# Designing a minibinder for a DUF4375 protein

The target is a DUF4375 domain-containing protein from Cystobacterineae, and this sequence may be just one domain of it.

Target: MAPEHLPIHIRNALKENRDVLPRALAGQLSFRGMLAFCGNFRIAGIATLFLTGLPEGFHRHLHCSGRAFLYYLQQAPEDALRTSQALPFFDALGAGDFDGAAGIARRSRRTWAQDVEYEEDFLFVEFLMQHFFLDASPAQGEALLERYEKALQGAEDIRLELCRALLRSHEESFNESLERFLAERRDRMEELSEGRTVADELLATEWSFSVEGLALVRLAERKSIPTEVEYLHVPSIARQRPPGPLPEDAWTRPLED

The binder is a 63-residue miniprotein with two helices at the interface.

Starting design: NEEEREILKEFLLFVIDIIDYMLDYIDDHAEEPEDPEASKELFKFLEILSFAIQKYLRKNFGV

Structure prediction before any mutation:
Amino acid sequence: MAPEHLPIHIRNALKENRDVLPRALAGQLSFRGMLAFCGNFRIAGIATLFLTGLPEGFHRHLHCSGRAFLYYLQQAPEDALRTSQALPFFDALGAGDFDGAAGIARRSRRTWAQDVEYEEDFLFVEFLMQHFFLDASPAQGEALLERYEKALQGAEDIRLELCRALLRSHEESFNESLERFLAERRDRMEELSEGRTVADELLATEWSFSVEGLALVRLAERKSIPTEVEYLHVPSIARQRPPGPLPEDAWTRPLED
Amino acid sequence: NEEEREILKEFLLFVIDIIDYMLDYIDDHAEEPEDPEASKELFKFLEILSFAIQKYLRKNFGV
């Protein structure tokens, strides 16, 4: 990790978003374009956290990611949406912006996009949205997880156990499953970087930080499930309570570090 | 044989990279396409093709 490059990664991500911002506001970004826009906020957020050791800029950038995506969803054609592509939903959760995350959940696609996403990836995210934000009953939650298990056709997927632990508010199962989720993620990322060139800004940020892990911890805490102080790629500094509510339109004024 | 399998795996990953580049190109020029409906159809076809190749790689190479 080359910490002297973190300011460059922040500047490039935020500059790219400033250049694209007029198109984002005009509703001219595609789904892929909006995900890239939100991904730049995630990169800037993690890099700011690593550069400063302070959580405020990190949470603010993740908040911007989630709110930009929510703005996109208000005008997006449903057939462009892929619920499994949920980077900004997890960014909103990581920022502690549960109102933004609820808005994203309400406007996300409720159906599996069969030809362009895996059903298990859809069901993982759909379960989180339904259980935490869309008032699914316990029976409705169980039905989703039964469908998830069937979609796996006997394959292992630790996310199913995470979902079960969250549904049942079970501390031991949650922490065991989260630790496995994060370790398997690290192993998968190491394997990917051995076989392919990975962008430097990702190696500096997401390769050593899991916003999805942070989001899952915050969801567990929302259910009063006891959590540990530290998890792999989810440092305690990122877990601090976010500051008071940020403006819903903060994403329209990209922050600099 | 193992050499032929590795060549096929690398080729399919390269094809996915090309498709991603084409999808990005269509997105970058989405504001004023010459034929908007043809562009939408091409984009959807490329998405489906990319995912079909990804499914094949996962099934046959564990990728």

The target's site includes helical Arg23, Arg32 and Glu120, plus loops carrying Ser30, Arg82, Arg196 and the stretch from Gln114 to Tyr118. Below, residues belong to the binder unless labelled as the target's.

All structures and outcomes here are computed, and none has been confirmed by experiment. Each trial is compared with the parent sequence, the best design so far.

## Contacts along both helices

Problem: What does trial 1, p.Asp20Leu + p.Asp28Tyr + p.Lys55Arg, do? The aspartates graze target Arg32 and Arg23, respectively, while Lys55 rests against target Tyr118.

Solution: The predicted effect is negative. Leu20 and Tyr28 remain marginal contacts, and Arg55 adds a backbone hydrogen bond with target Tyr118. Removing negative charge near arginines may outweigh that gain.

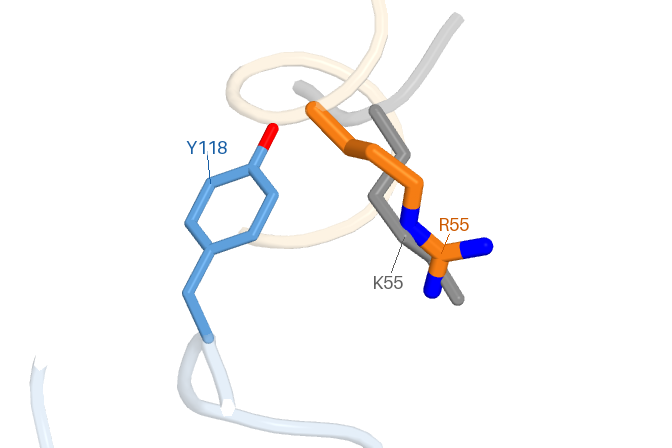
Close-up of p.Lys55Arg beside target Tyr118, with the old side chain gray, the new one orange and target residues blue. Each close-up shows one of several predicted models, with close polar atoms joined by dashes; the description keeps to bonds found in a majority of the models.

Problem: Leu23 leans on target Arg32, and Ile48 on target Asp115. How does trial 2, p.Leu23Phe + p.Ile48Leu, fare?

Solution: The pair is computed to be unfavorable. Both replacements keep their partners, but Asp27 loses its salt bridge to target Arg32 and Phe43 its packing there. The bulkier Phe23 may disturb that cluster.

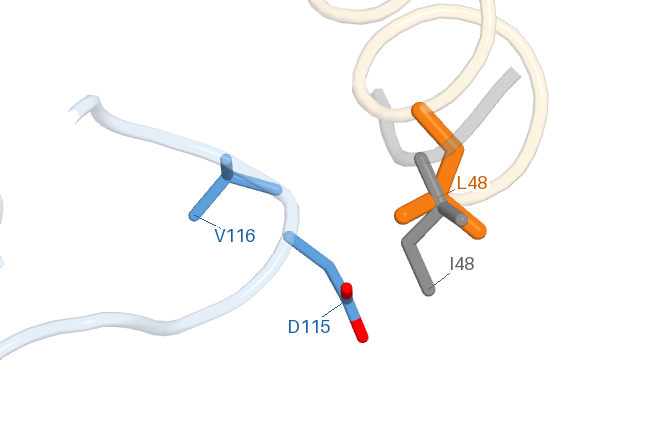
p.Ile48Leu with target Asp115 and Val116.

Problem: Trial 3 makes p.Asp27Glu + p.Lys55Glu. Asp27 hydrogen-bonds to target Ser30 and pairs with target Arg32; Lys55 touches target Tyr118. What follows?

Solution: The predicted effect is negative. Glu27 keeps both partners and Glu55 gains a backbone hydrogen bond with target Tyr118, but Ile48 leaves target Asp115. An extra acid may suit this acidic target loop poorly.

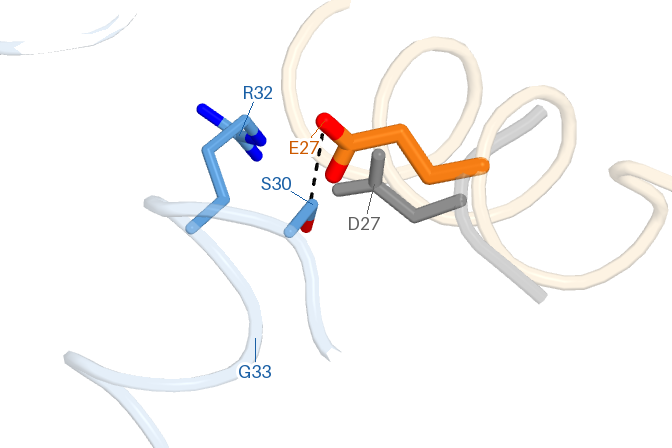
p.Asp27Glu with target Ser30, Arg32 and Gly33.

Problem: What about trial 4, p.Asp20Pro + p.Glu31Arg + p.Arg58Ile? Asp20 and Glu31 brush target Arg32 and Gln28, respectively. Arg58 lies against target Tyr118 and forms a salt bridge with target Glu120.

Solution: This is computed to be strongly unfavorable, and the binder cannot be placed reliably. Proline tends to break helices and isoleucine cannot form a salt bridge, so either could contribute.

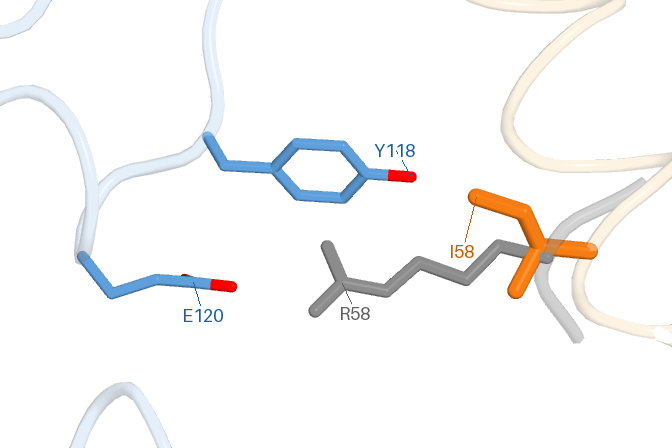
p.Arg58Ile with target Tyr118 and Glu120.

## Around target Arg82 and Val116

Problem: Glu47 forms a salt bridge with target Arg82 and touches target Val116, while Lys55 meets target Tyr118. How does trial 5, p.Glu47Trp + p.Lys55Tyr, turn out?

Solution: Its predicted effect is negative, with no trustworthy binding geometry. Tryptophan offers surface but no charge, so the forfeited salt bridge is a plausible cause.

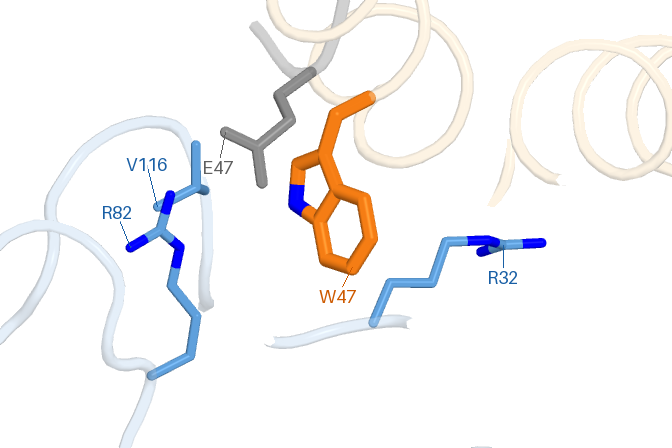
p.Glu47Trp with target Arg32, Arg82 and Val116.

Problem: Trial 6, p.Glu47Tyr + p.Phe51Leu, changes the partner of target Arg82 and the ring lying across target Asp115 through Tyr118. What happens?

Solution: The combination is computed to be very unfavorable, and the arrangement becomes uncertain. Besides the lost charge, leucine probably covers less of the loop than phenylalanine.

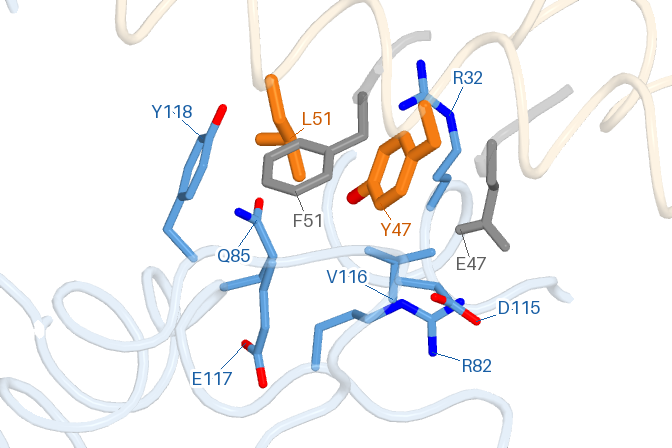
p.Glu47Tyr + p.Phe51Leu with target Arg82 and Asp115 through Tyr118.

Problem: Asp24 and Glu47 form salt bridges with target Arg32 and Arg82, respectively. What comes of trial 7, p.Asp24Thr + p.Glu47Phe?

Solution: A large negative effect is predicted, without a dependable pose. Both replacements are neutral, likely depriving each helix of a charged anchor.

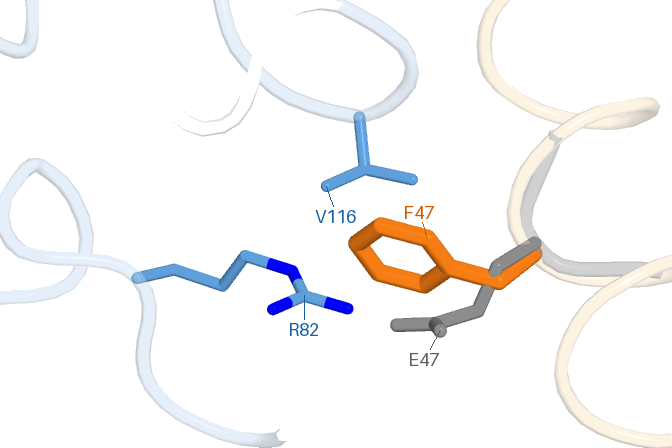
p.Glu47Phe, overlaid on the parent's pose, with target Arg82 and Val116.

Problem: Trial 8 is p.Glu47Arg + p.Phe51Met. Glu47 pairs with target Arg82, and Phe51 covers the loop around target Val116. What is the result?

Solution: It is computed to be highly unfavorable, again leaving the placement unresolved. Arg47 could repel target Arg82, and flexible methionine may substitute poorly for a flat ring. Glu47 is never changed alone, so its share of these losses is uncertain.

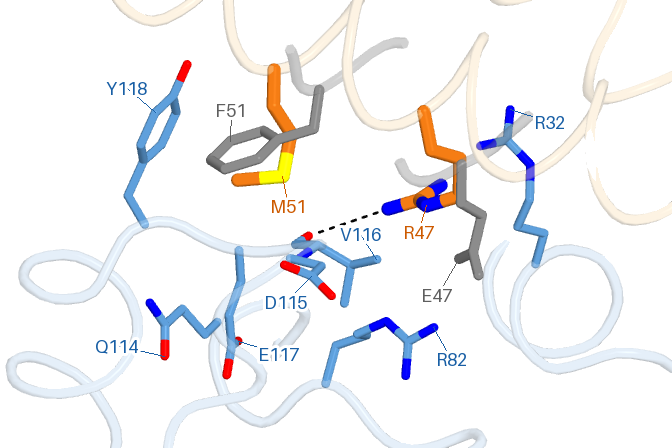
p.Glu47Arg + p.Phe51Met with target Arg82 and Asp115 through Tyr118.

## The binder's loop and the interface margins

Problem: Pro33 in the loop and Ala38 and Lys40 in helix 2 make no lasting target contact. What does trial 9, p.Pro33Ala + p.Ala38Glu + p.Lys40Ala, do?

Solution: The predicted effect is positive, and all three mutations enter the parent sequence. None of the new residues engages the target steadily, so contacts do not explain the gain. A shift in the binder's own shape or charge is possible.

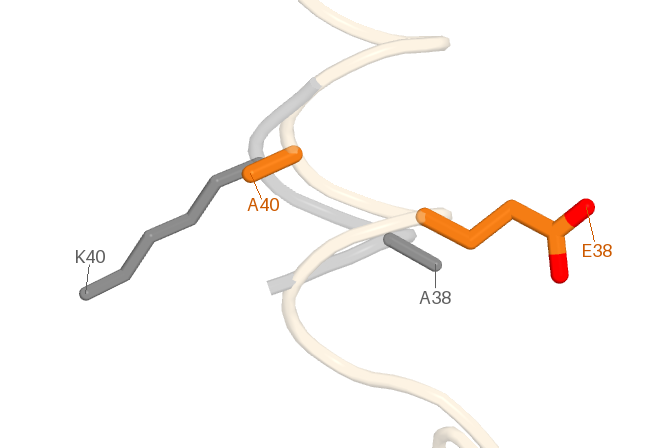
p.Ala38Glu + p.Lys40Ala, with no target residue close enough to draw.

Problem: How does trial 10, p.Glu3Ile + p.Phe43Tyr, compare? Glu3 has no stable target partner, while Phe43 sits against target Arg32.

Solution: The pair is computed to be favorable and joins the parent sequence. Ile3 finds no partner, Tyr43 only skims target Ser30 and Arg32, and Glu47 stops packing against target Val116. Tyrosine's hydroxyl may suit this polar edge, but the contacts give no clear explanation.

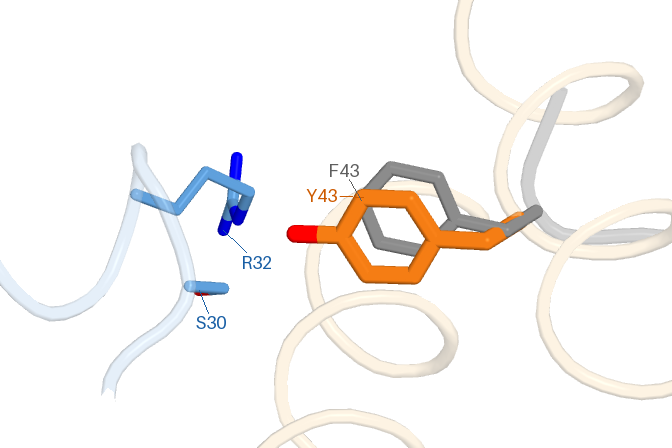
p.Phe43Tyr with target Ser30 and Arg32.

## Facing the target's arginines

Problem: Asp17 and Asp24 form salt bridges with target Arg196 and Arg32, respectively, and Lys44 sits near the like-charged target Arg82. What does trial 11, p.Asp17Gln + p.Asp24Asn + p.Lys44Gln, bring?

Solution: The predicted effect is negative. Both glutamines lack steady contacts, and Asn24 holds target Arg32 by a hydrogen bond alone. The lost salt bridges probably outweigh any relief from repulsion.

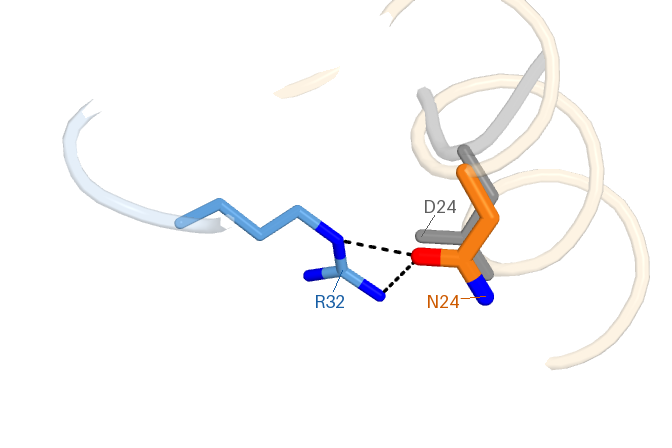
p.Asp24Asn with target Arg32.

Problem: Trial 12 combines p.Leu13Glu + p.Asp24Gln + p.Lys55Tyr. Leu13 grazes target Arg196, Asp24 pairs with target Arg32, and Lys55 contacts target Tyr118. Where does that lead?

Solution: It is computed to be strongly unfavorable. Glu13 stays peripheral, and Gln24 hardly reaches target Arg32. Tyr55 gains a backbone hydrogen bond with target Tyr118, and Arg58 a salt bridge with target Asp121, but these apparently cannot offset neutralizing position 24.

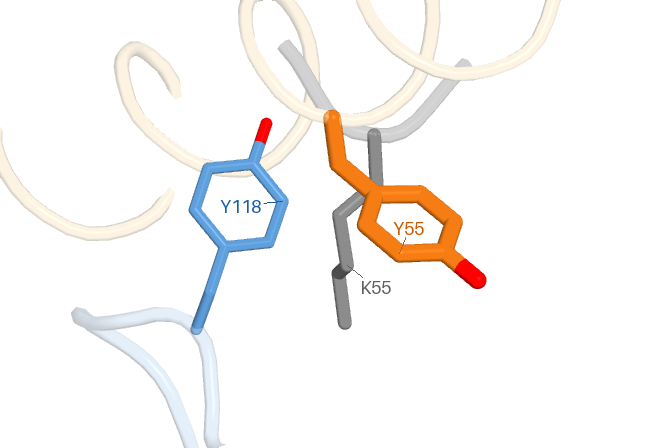
p.Lys55Tyr with target Tyr118.

Problem: Lys44 neighbors target Arg82, and Ile48 touches target Asp115. What is the effect of trial 13, p.Lys44Ile + p.Ile48Leu?

Solution: The prediction is sharply negative. Ile44 removes the like-charge pairing and Leu48 still meets target Asp115, so contacts leave the drop unexplained. Leu48 also appears in trial 2, making it a suspect.

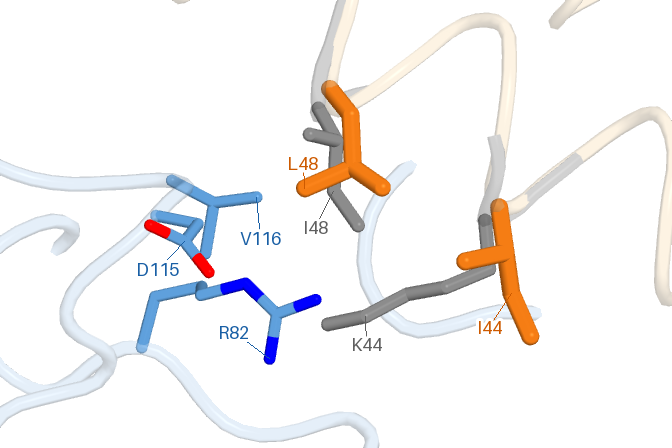
p.Lys44Ile + p.Ile48Leu with target Arg82, Asp115 and Val116.

Problem: In the current parent sequence, Asp20 forms a salt bridge with target Arg32, Lys44 is near target Arg82, and Lys55 touches target Tyr118. How does trial 14, p.Asp20Asn + p.Lys44Arg + p.Lys55Glu, do?

Solution: A large negative effect is predicted. Asn20 hydrogen-bonds to target Arg32, Arg44 retains the like-charge pairing, and Glu55 adds a backbone hydrogen bond with target Tyr118. The neutral amide may be an inadequate substitute for aspartate.

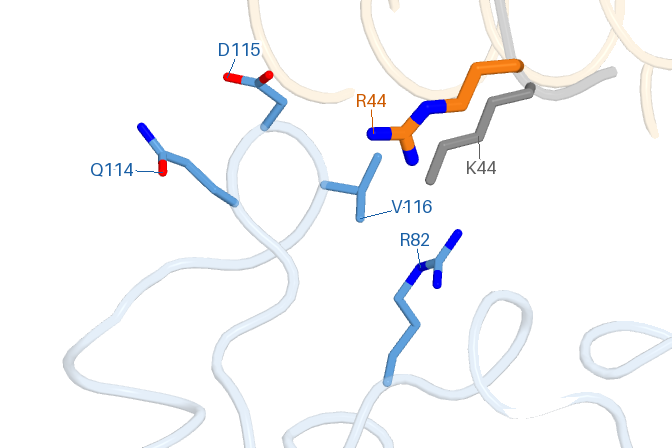
p.Lys44Arg with target Arg82, Asp115 and Val116.

Problem: Asp20 pairs with target Arg32, while Tyr43 skims target Ser30 and Arg32. What happens in trial 15, p.Asp20Tyr + p.Tyr43Arg?

Solution: This is computed to be very unfavorable. Tyr20 lies against target Arg32 and Arg43 only brushes target Ser30, although Asp28 gains a salt bridge with target Arg23. Removing an acid and adding a base probably mismatches this positive patch.

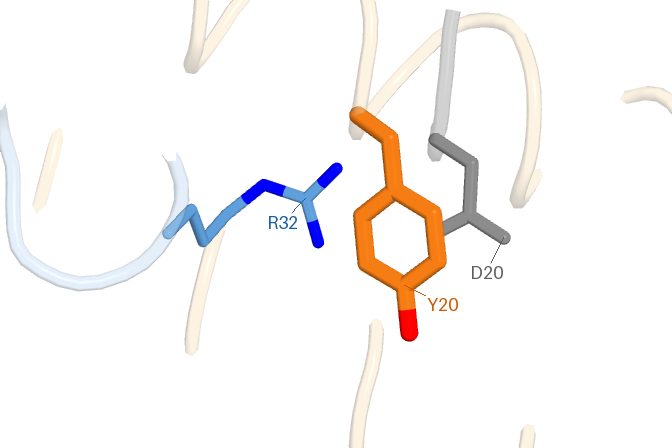
p.Asp20Tyr with target Arg32.

## The helix ends

Problem: Neither Glu2 nor Glu4 contacts the target consistently. What does trial 16, p.Glu2Lys + p.Glu4Leu, do?

Solution: The predicted effect is about neutral, and the parent sequence stays. The replacements also lack steady contacts, which likely explains the tolerance.

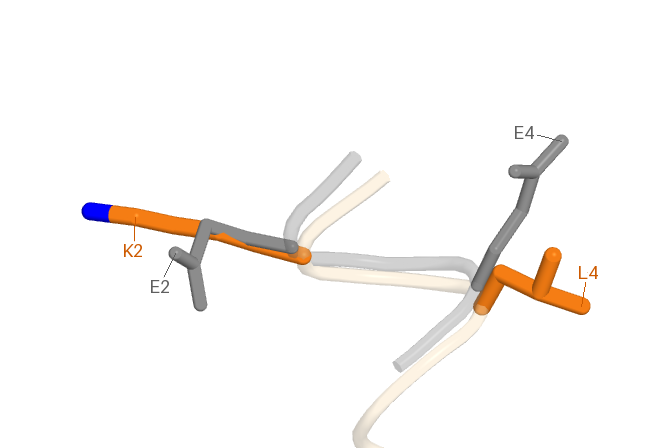
p.Glu2Lys + p.Glu4Leu, with no target residue near enough to show.

Problem: Glu31 lightly touches target Arg23 and Gln28, and Phe61 has no regular partner. What about trial 17, p.Glu31Gln + p.Phe61Tyr?

Solution: It is computed to be roughly neutral and is not kept. Gln31 grazes only target Gln28 and Tyr61 stays unengaged, suggesting that neither position contributes much.

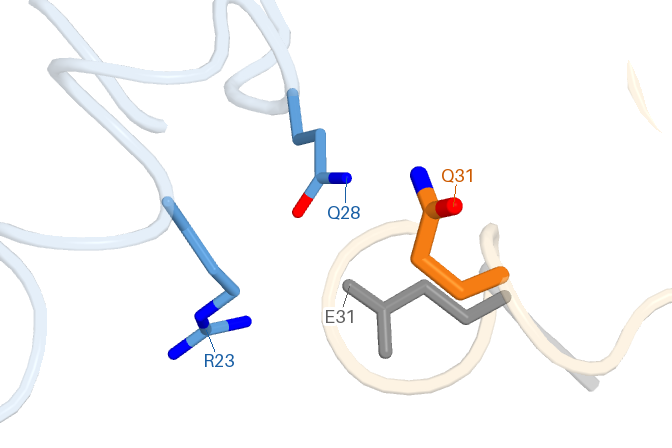
p.Glu31Gln with target Arg23 and Gln28.

## What this target wants

The best design comes from trial 10 and carries p.Glu3Ile + p.Pro33Ala + p.Ala38Glu + p.Lys40Ala + p.Phe43Tyr. It is computed to be far more favorable than the start, with a confidently modelled interface.

Final design: NEIEREILKEFLLFVIDIIDYMLDYIDDHAEEAEDPEESAELYKFLEILSFAIQKYLRKNFGV

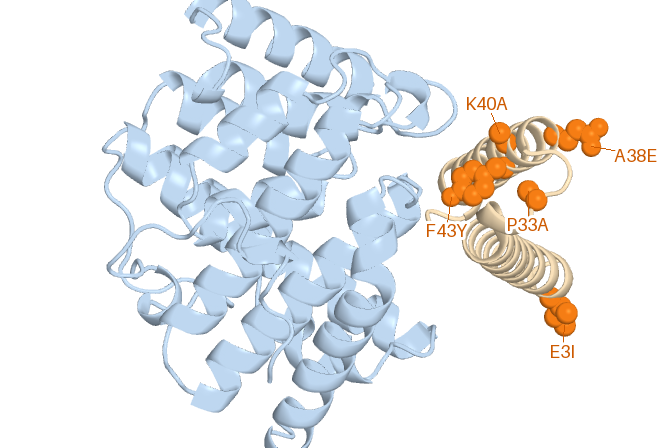
The final complex, with the target pale blue, the binder pale orange and side chains that differ from the start as orange spheres.

Because mutations come in groups, advice on single positions is inference. On helix 1, the predictions favor an acidic face: Asp17 for target Arg196, Asp20 and Asp24 for target Arg32, and Asp27 hydrogen-bonding to target Ser30. Leu23 supplies compact packing against target Arg32.

On helix 2, they favor acidic Glu47 opposite target Arg82, branched Ile48 against target Asp115, and aromatic Phe51 across the loop that follows. Long, basic Lys55 and Arg58 lie against target Tyr118, with Arg58 also reaching target Glu120.

The predictions argue against trading the salt-bridging acids for neutral or positive side chains, removing the ring at position 51, or putting proline within helix 1. Even Lys44, despite its like-charged neighbor, is never replaced with benefit. They favor preserving the central contacts and varying the residues around them.